Mutating a minibinder against MobC

The target is mobilization protein MobC from Motilibacter, possibly a single domain of it.

Target sequence: MDEASGPAEQGSRAGESPAVGRHREHQFPGRPHRVHARFTVEEWVELTQAAERAGLTPTGYVAASAMATARGTTPPVGSVARDALGELMDARRALTAFATNVNQAAKVLNSGGEAPEWLARAAGLSGQAVRRIDKATIELMRKMP

Starting binder sequence: MVERLREFVEEIDEPLRRLWSEIEREYREEARRGGSPSDRREQFYRMLVASFQQIKASLRRLKERLRRL

Here is the predicted structure of the unmutated complex.
């Protein structure tokens, strides 16, 4: 009778957790794991301000920044170089969307006749701008760890 | 490295402005002719406006950051 005293806790496990939780390998622990980090007063002020600019809590900002670094993606951090990279990547997305919209407009306008020459120039300019942004992005990333 | 970002902004800023002027002119001329553009053509124009505004905003913010460096 007594060996099952602890199963009350395990029993709730079986009723609450999906079977996926049984195989914990290759899963990130997710947000149930904690890391205890300490900051000086000055560091905490800077961190809190950076988190506010990113629209995150300080804890959320730390987690997002650490994962961005681990993944090699753009972090929400507020360094001069990283802020410029973020603006470059936003401009790249906007140029790509614009190029897509130009091509769609060309298809609609061409279905009844000749495409205006400025549409072909717009498509070429957009592709050129994306290649220039890619080059600038690579140069900027070379500065970053 | 900041200079390469400045070169990028200078290289695309004027061509993009000229391109947008051509698009606006063509759309205004079509409207002035009194034809009724299809809903589909108007939707594409609005999509182009929205996309271009995003480009302008991103380039403006980039210019501001480069100026402070």
């Amino acid at each position: 009778m007594d060996e099952a005293s602890g199963p009350a806790e395990q029993g709730s496990r079986a009723g609450e957790s999906p079977a996926v939780g049984r195989h914990r390998e290759h899963q990130f622990p997710g947000r149930p794991h904690r890391v205890h980090a300490r900051f000086t007063v000055e560091e905490w002020v800077e961190l809190t301000q950076a988190a506010e600019r990113a629209g995150l809590t300080p804890t959320g900002y730390v987690a997002a920044s650490a994962m961005a670094t681990a993944r090699g993606t753009t972090p929400p951090v507020g360094s001069v170089a990283r802020d410029a990279l973020g603006e470059l990547m936003d401009a790249r997305r906007a140029l790509t969307a614009f190029a897509t919209n130009v091509n769609q407009a060309a298809k609609v306008l061409n279905s009844g006749g000749e495409a205006p020459e400025w549409l072909a120039r717009a498509a070429g300019l957009s592709g050129q701008a994306v290649r220039r942004i890619d080059k600038a992005t690579i140069e900027l990333m070379r500065k970053m760890p | 490295m900041v200079e390469r970002l400045r070169e990028f902004v200078e290289e695309i800023d004027e061509p993009l402005r000229r391109l947008w002027s051509e698009i606006e002119r063509e759309y205004r001329e079509e409207a002035r002719r009194g034809g009724s553009p299809s809903d589909r053509r108007e939707q594409f124009y609005r999509m182009l406006v929205a996309s271009f505004q995003q480009i302008k905003a991103s380039l403006r913010r980039l210019k501001e950051r480069l100026r402070r460096l």

All structures and binding outcomes here come from computational prediction, and none has been measured.

Trial 1 applies L19M+L48E+R61S to the starting binder, and the variant underperforms in silico. Position 19 lies in the binder's first helix, and positions 48 and 61 in its second. Neither design settles into a reliable pose, so contacts cannot explain the difference. The starting sequence remains the incumbent.

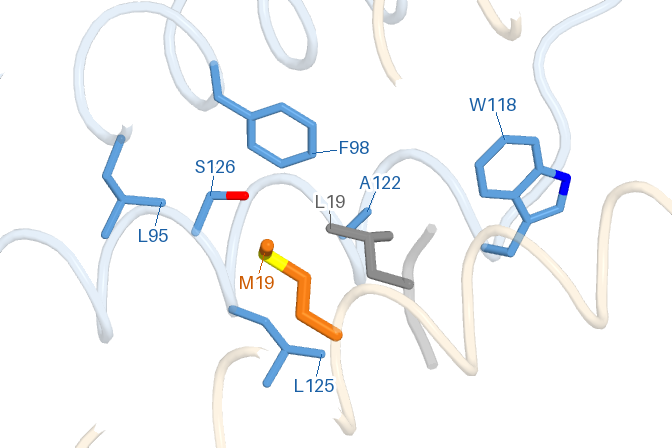
L19M is shown with target L95, F98, W118, A122, L125 and S126, with the old side chain in gray, the new one in orange and target residues in blue. Dashes in these pictures mark polar contacts in a single prediction; only those that persist from model to model count as bonds in the text.

Trial 2 tests I55V in the second helix. The modelled interaction gets stronger, and this design becomes the incumbent. Where there was no dependable placement before, binder V55 now rests against target A94 and L95. Valine is isoleucine shortened by one carbon, which suggests that this nonpolar patch has room only for a compact side chain.

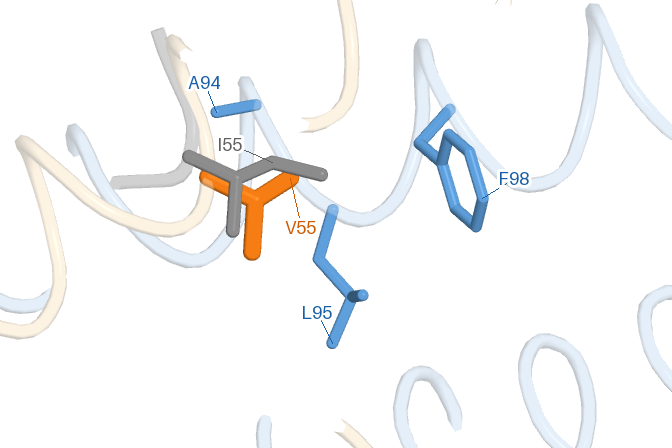
I55V is shown beside target A94, L95 and F98.

Trial 3 introduces F8V+F44L, one mutation in each helix, and the pair outperforms the incumbent in silico. Binder V8 keeps contact with target R132 and A136 but gives up I133, which binder I12 now reaches. Binder L44 holds on to target A105, V108 and L109 and lets go of Q104. Removing a bulky ring may let the helices settle differently, though neither mutation is tested alone here. Both carry forward.

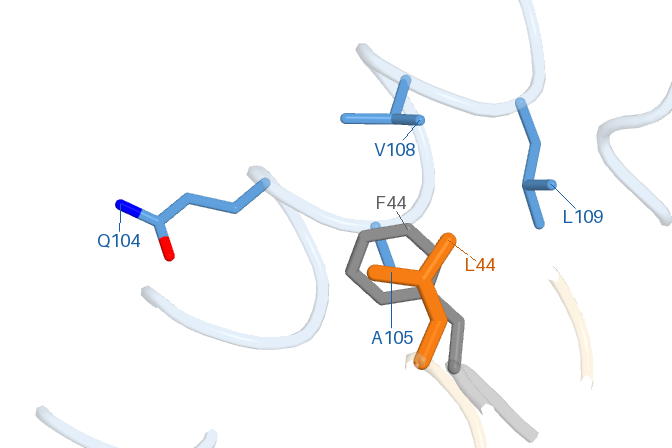
F44L is shown with target Q104, A105, V108 and L109.

Trial 4 makes E3D near the start of the first helix, and the modelled interaction is essentially unchanged. Neither acidic side chain has a lasting contact with the target, so shortening it probably matters little. The incumbent stays.

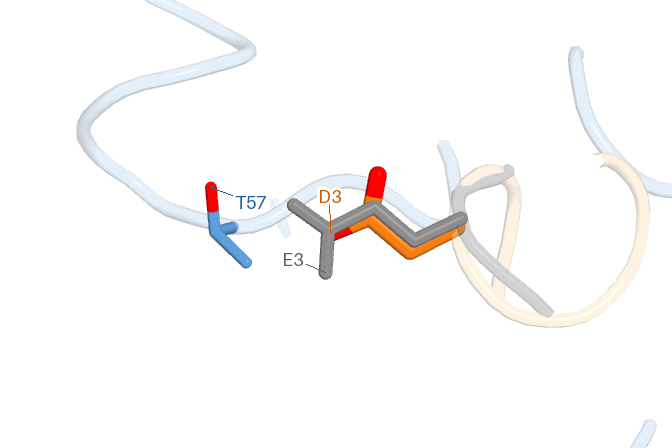
E3D is shown with target T57, the old binder overlaid on the new pose.

In trial 5, L48F weakens the modelled interaction and is dropped. Binder L48, in the second helix, sits among target F98, N101, V102 and W118. Phenylalanine keeps these and adds L119, but binder L44 loses target L109 and binder V55 loses target F98. The ring may be wedging its neighbours away, so a residue that touches more of the target need not improve the whole design.

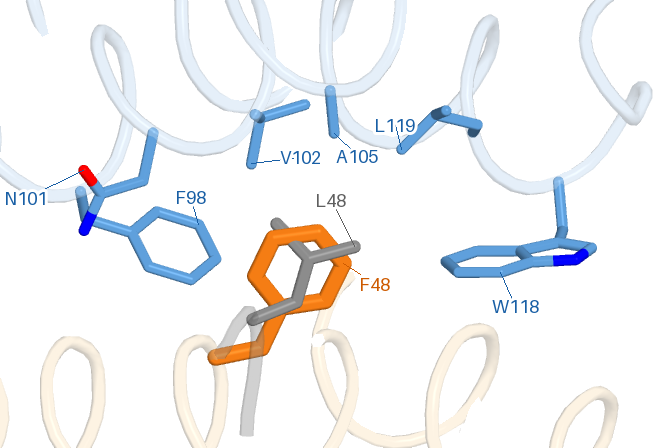
L48F is shown among target F98, N101, V102, A105, W118 and L119.

Trial 6 combines V8M+L44K and underperforms by a wide margin in silico. Binder M8 trades target R132 for K135 and E139 while still touching A136. Binder K44 makes no stable contact where leucine covered target A105, V108 and L109, and binder M47 comes off target N101. A charge facing that nonpolar patch is the likelier cause, although M8 may contribute. Neither mutation is kept.

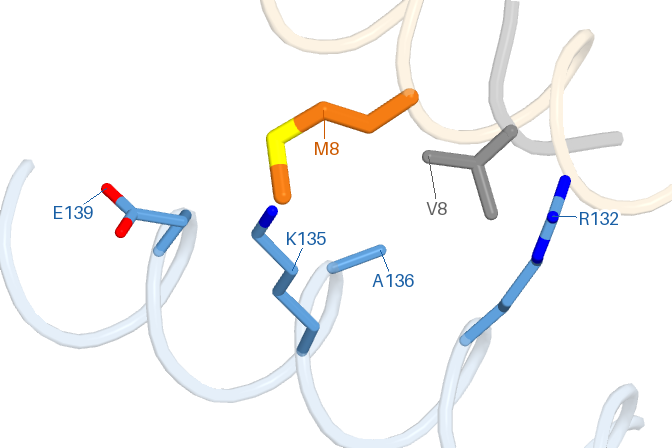
V8M is shown with target R132, K135, A136 and E139.

With V55K in trial 7, the modelled interaction gets much weaker. Valine was nestled against target A94, L95 and F98, whereas the lysine variant has no reliable pose at all. A long, charged side chain would be costly to bury there, and this single mutation suggests how much the arrangement depends on the site. V55 is retained.

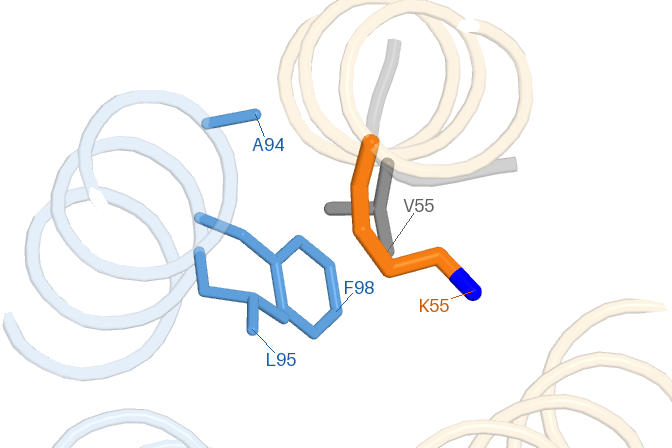
V55K is shown with target A94, L95 and F98.

Trial 8 pairs I23L+F52Y and performs about as well as the incumbent in silico. Binder position 23, in the first helix, still touches target W118, and position 52, in the second, still touches target F98. Nearby, binder E26 gains a hydrogen bond to W118 while binder L48 slips off F98. Both swaps roughly preserve size and character, which may explain the even result. Neither is adopted.

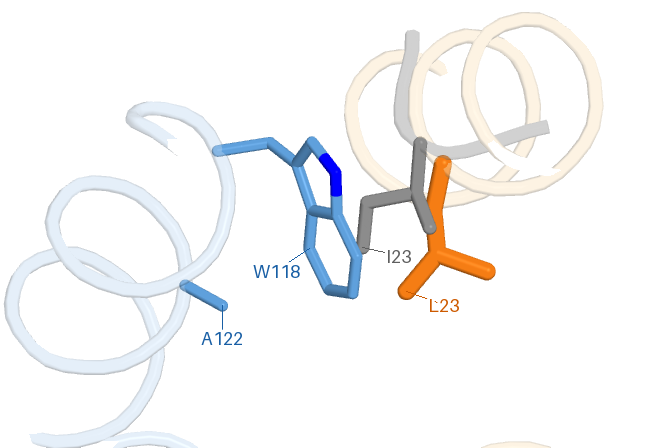
I23L is shown next to target W118 and A122.

Trial 9 tries R4H+I12E, both in the first helix, and the modelled interaction gets weaker. Binder H4 replaces arginine's salt bridge to target E139 with a hydrogen bond. Binder E12 forms a salt bridge with target R132 and stays against A129, but loses the contact isoleucine made with I133. The new charge pair may be poor compensation for nonpolar packing, though the two effects cannot be separated. The incumbent stands.

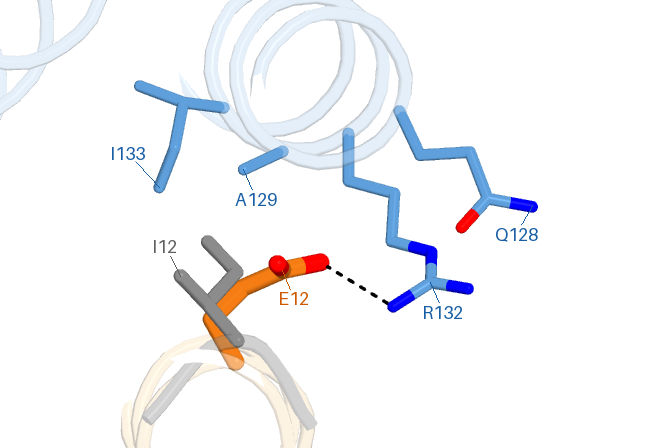
I12E is shown with target Q128, A129, R132 and I133.

Trial 10 makes I23A, which outperforms the incumbent in silico and replaces it. Alanine still touches target W118. Along the same helix, binder W20 now meets W118 too, binder L19 reaches target R121 and binder P15 reaches target L125, although a few contacts elsewhere disappear. Since the similarly sized leucine brought no gain in trial 8, the likely benefit is reduced bulk that lets the first helix lie closer.

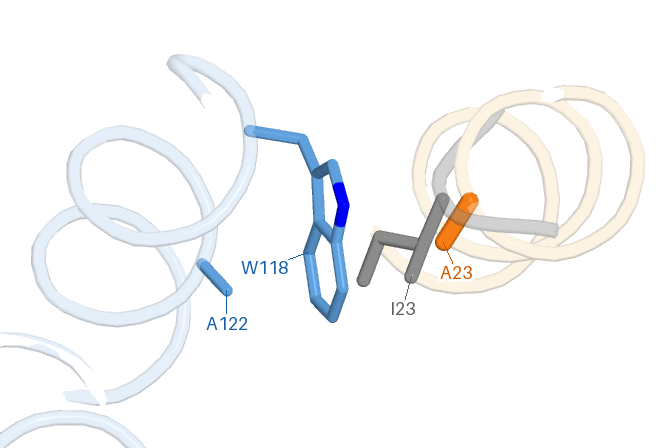
I23A is shown next to target W118 and A122.

Trial 11 brings R4Q+L5F+L19F to the first helix, with no appreciable change in the modelled interaction. Binder Q4 exchanges the salt bridge to target E139 for packing on L140 and a hydrogen bond to K143. Binder F5 leaves target A136 and extends to A84, L85 and L88. Binder F19 adds target W118, but binder W20 loses that partner and binder E22 loses its salt bridge to target R121. Gains and losses appear to cancel, and the incumbent stays.

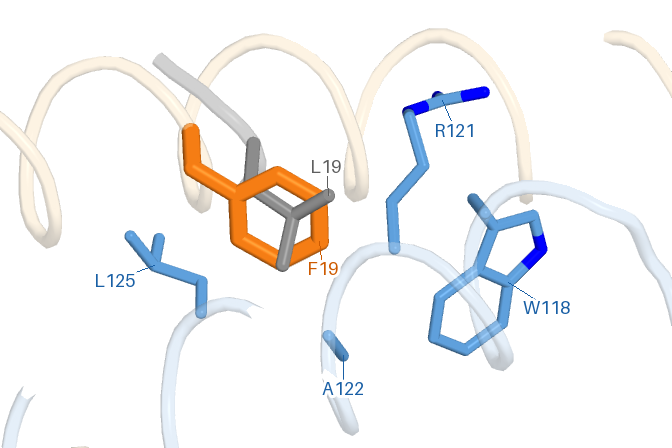
L19F is shown with target W118, R121, A122 and L125.

In trial 12, I12V+R41V underperforms in silico and is discarded. Binder V12 keeps target A129 and R132 but falls short of I133. In the second helix, binder R41 lay against target L109 and hydrogen bonded to the backbone of E114 in a target loop, whereas valine only touches E114. Either shortening could be responsible, as each gives up an interaction that needs a longer side chain.

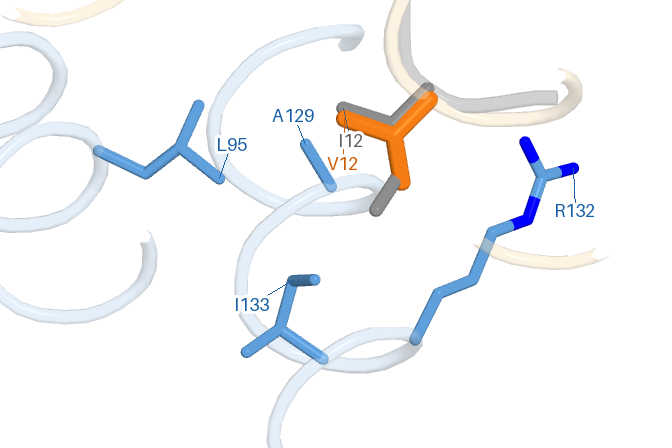
I12V is shown with target L95, A129, R132 and I133.

Trial 13 tests L16M in the first helix, and the modelled interaction holds level. Leucine only grazes target L95, L125 and S126, while the more flexible methionine rests on F98 and L125. The closer contact brings no evident benefit, so L16 stays.

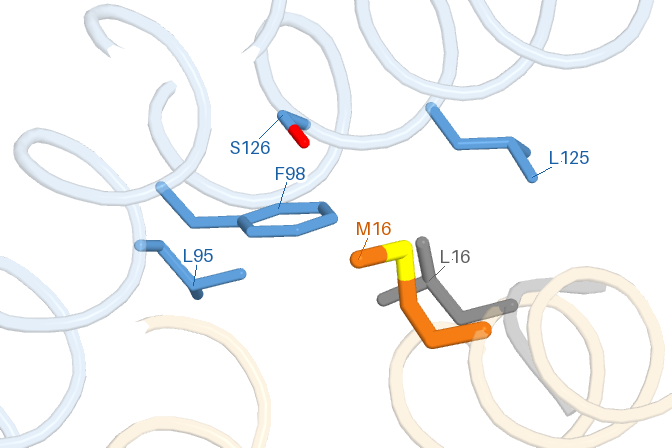
L16M is shown among target L95, F98, L125 and S126.

Trial 14 applies L19D+E26I+L44M. The modelled interaction gets weaker, and the set is not kept. Binder D19 retains target L125 but loses the contacts leucine had with R121 and A122. Binder I26 packs against target E117 and W118, where glutamate was only loosely engaged, and binder M44 keeps leucine's partners. A short, charged residue in place of L19 is a plausible cause, though it is not isolated.

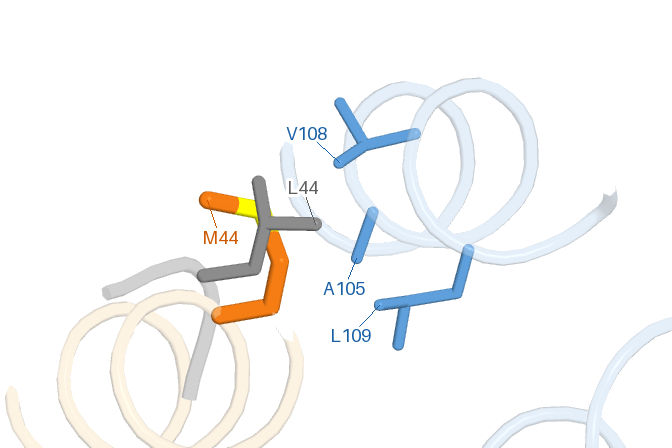
L44M is shown with target A105, V108 and L109.

Trial 15, E22Y+L44M+V55I, falls far below the incumbent in silico and is set aside. The binder shifts on the target. Binder Y22 touches target R121 without the former salt bridge, binder M44 keeps only target A105, and binder W20 loses target F98 and W118. Binder I55 has the same partners as valine, but its extra carbon may help displace the helix. That would agree with trial 2, although all three mutations could contribute.

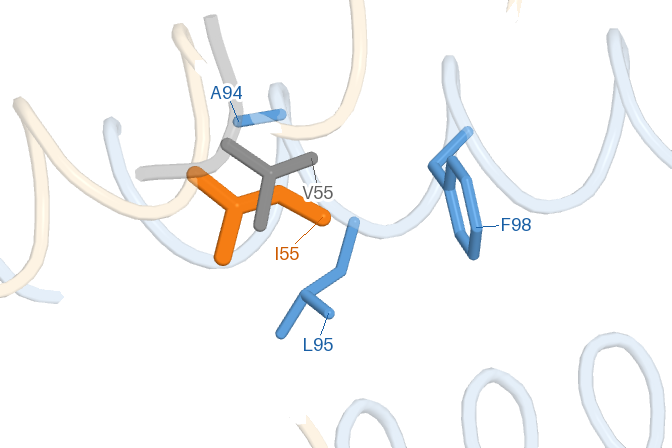
V55I is shown with target A94, L95 and F98.

Trial 16 makes E26R+S51D, and the modelled interaction becomes much weaker. Binder R26 has no persistent contact, where glutamate brushed target P116 and W118. In the second helix, binder D51 touches target F98 and hydrogen bonds to N101 just as serine did. These modest differences do not explain so large a drop. One possibility is the cost of partly burying a carboxylate beside F98. The incumbent is unchanged.

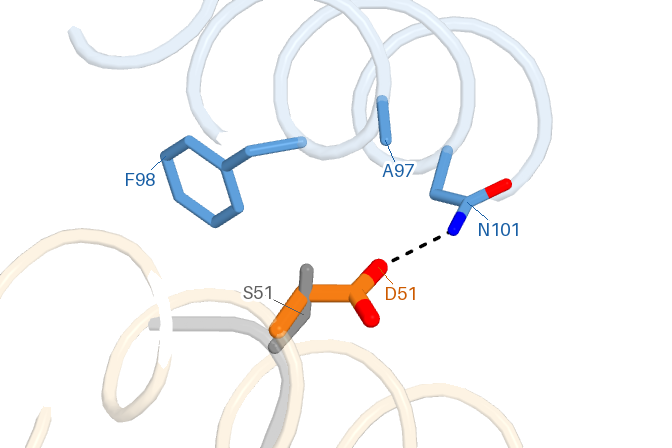
S51D is shown with target A97, F98 and N101.

Trial 17 introduces E11G+F52Y+S58A, which outperforms in silico and becomes the incumbent. In the first helix, binder G11 gives up a salt bridge to target R132, and the adjacent I12 gains target L95. Binder Y52 stays on target F98, and binder A58, further along the second helix, stays on target A91. Alanine favors helices and may suit that nonpolar partner better than serine. F52Y brought no gain as part of trial 8, but no mutation here can be credited alone.

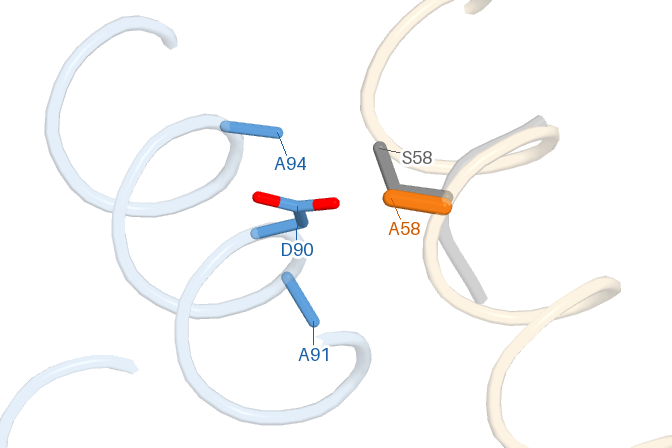
S58A is shown with target D90, A91 and A94.

In trial 18, L44F leaves the modelled interaction about where it was, and L44 is retained. Phenylalanine covers target A105, V108 and L109 and adds Q104, while binder W20 loses target F98. The site evidently accepts either hydrophobic residue. This hints that F8V mattered more in trial 3, although the surrounding sequence has changed since then.

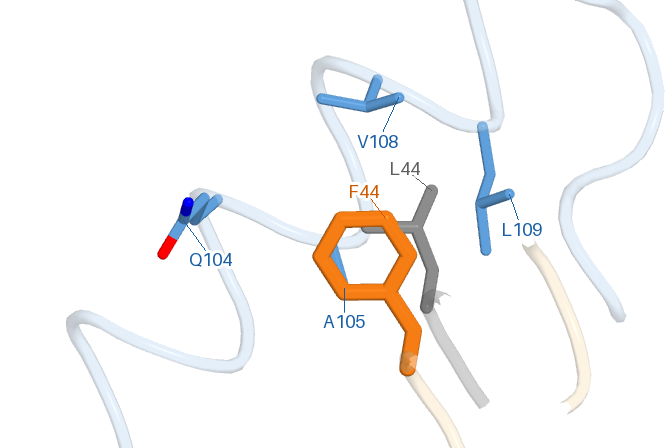
L44F is shown with target Q104, A105, V108 and L109.

Trial 19 tests R4N, which roughly matches the incumbent in silico and is not adopted. Asparagine loses the salt bridge to target E139 and finds no regular partner in its place. As trial 11 also suggested, this charge pair near the binder's end seems dispensable.

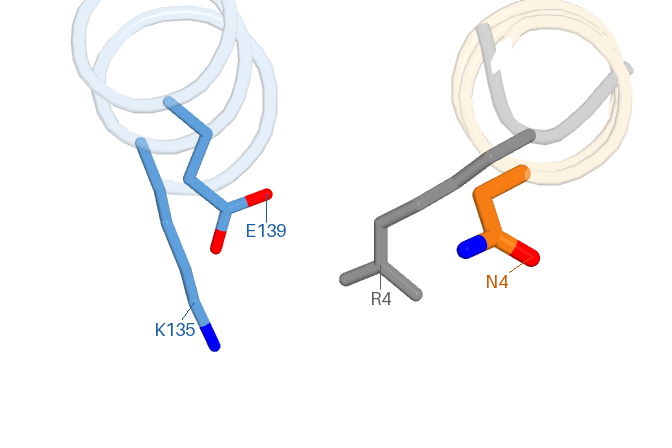
R4N is shown with target K135 and E139.

The best design overall is the one from trial 17, carrying F8V+E11G+I23A+F44L+F52Y+I55V+S58A. It far outperforms the starting binder in silico and has a confidently predicted interface.

Final binder sequence: MVERLREVVEGIDEPLRRLWSEAEREYREEARRGGSPSDRREQLYRMLVASYQQVKAALRRLKERLRRL

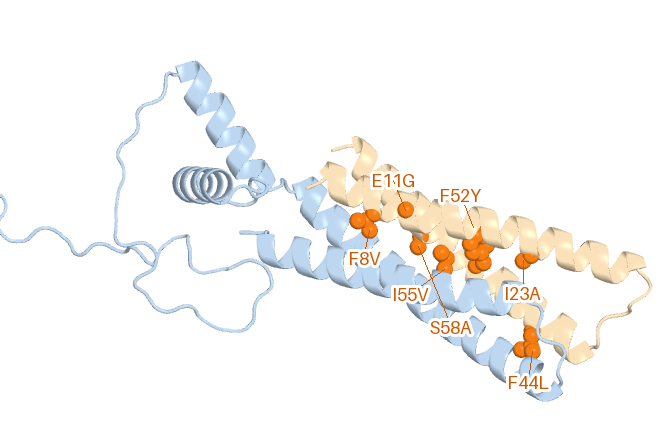
The final complex is shown with the target in pale blue, the binder in pale orange and the side chains that differ from the start as orange spheres.

Against MobC, the predictions favor two helices laid along a largely nonpolar surface, with close attention to side-chain size. On the binder's second helix, they favor valine at 55 against target A94, L95 and F98, leucine at 48 against target V102 and W118, and leucine or phenylalanine at 44 against target A105, V108 and L109. The best design also has a small residue at 58 facing target A91, an aromatic at 52 on target F98, and serine at 51 hydrogen bonding to target N101.

On the binder's first helix, the predictions favor alanine at 23, with W20 beside it on target W118. They also lean toward valine at 8, isoleucine at 12 near target L95 and A129, and a large hydrophobic residue at 19 over target R121, A122 and L125, though this evidence comes from combined mutations.

Polar contacts line the edges. Binder R41 bonds to the backbone of target E114, binder E22 pairs with target R121, and binder R61 and R65 meet target E87, with R65 also reaching D83. None of these is tested alone, and the salt bridges from binder positions 4 and 11 can be lost without a predicted penalty to the design. The clearest things to avoid are lysine or extra bulk at binder position 55 and phenylalanine at 48. Charged residues at 12, 19, 44, 48 and 51 appear only in designs with weaker modelled interactions, though always alongside other mutations.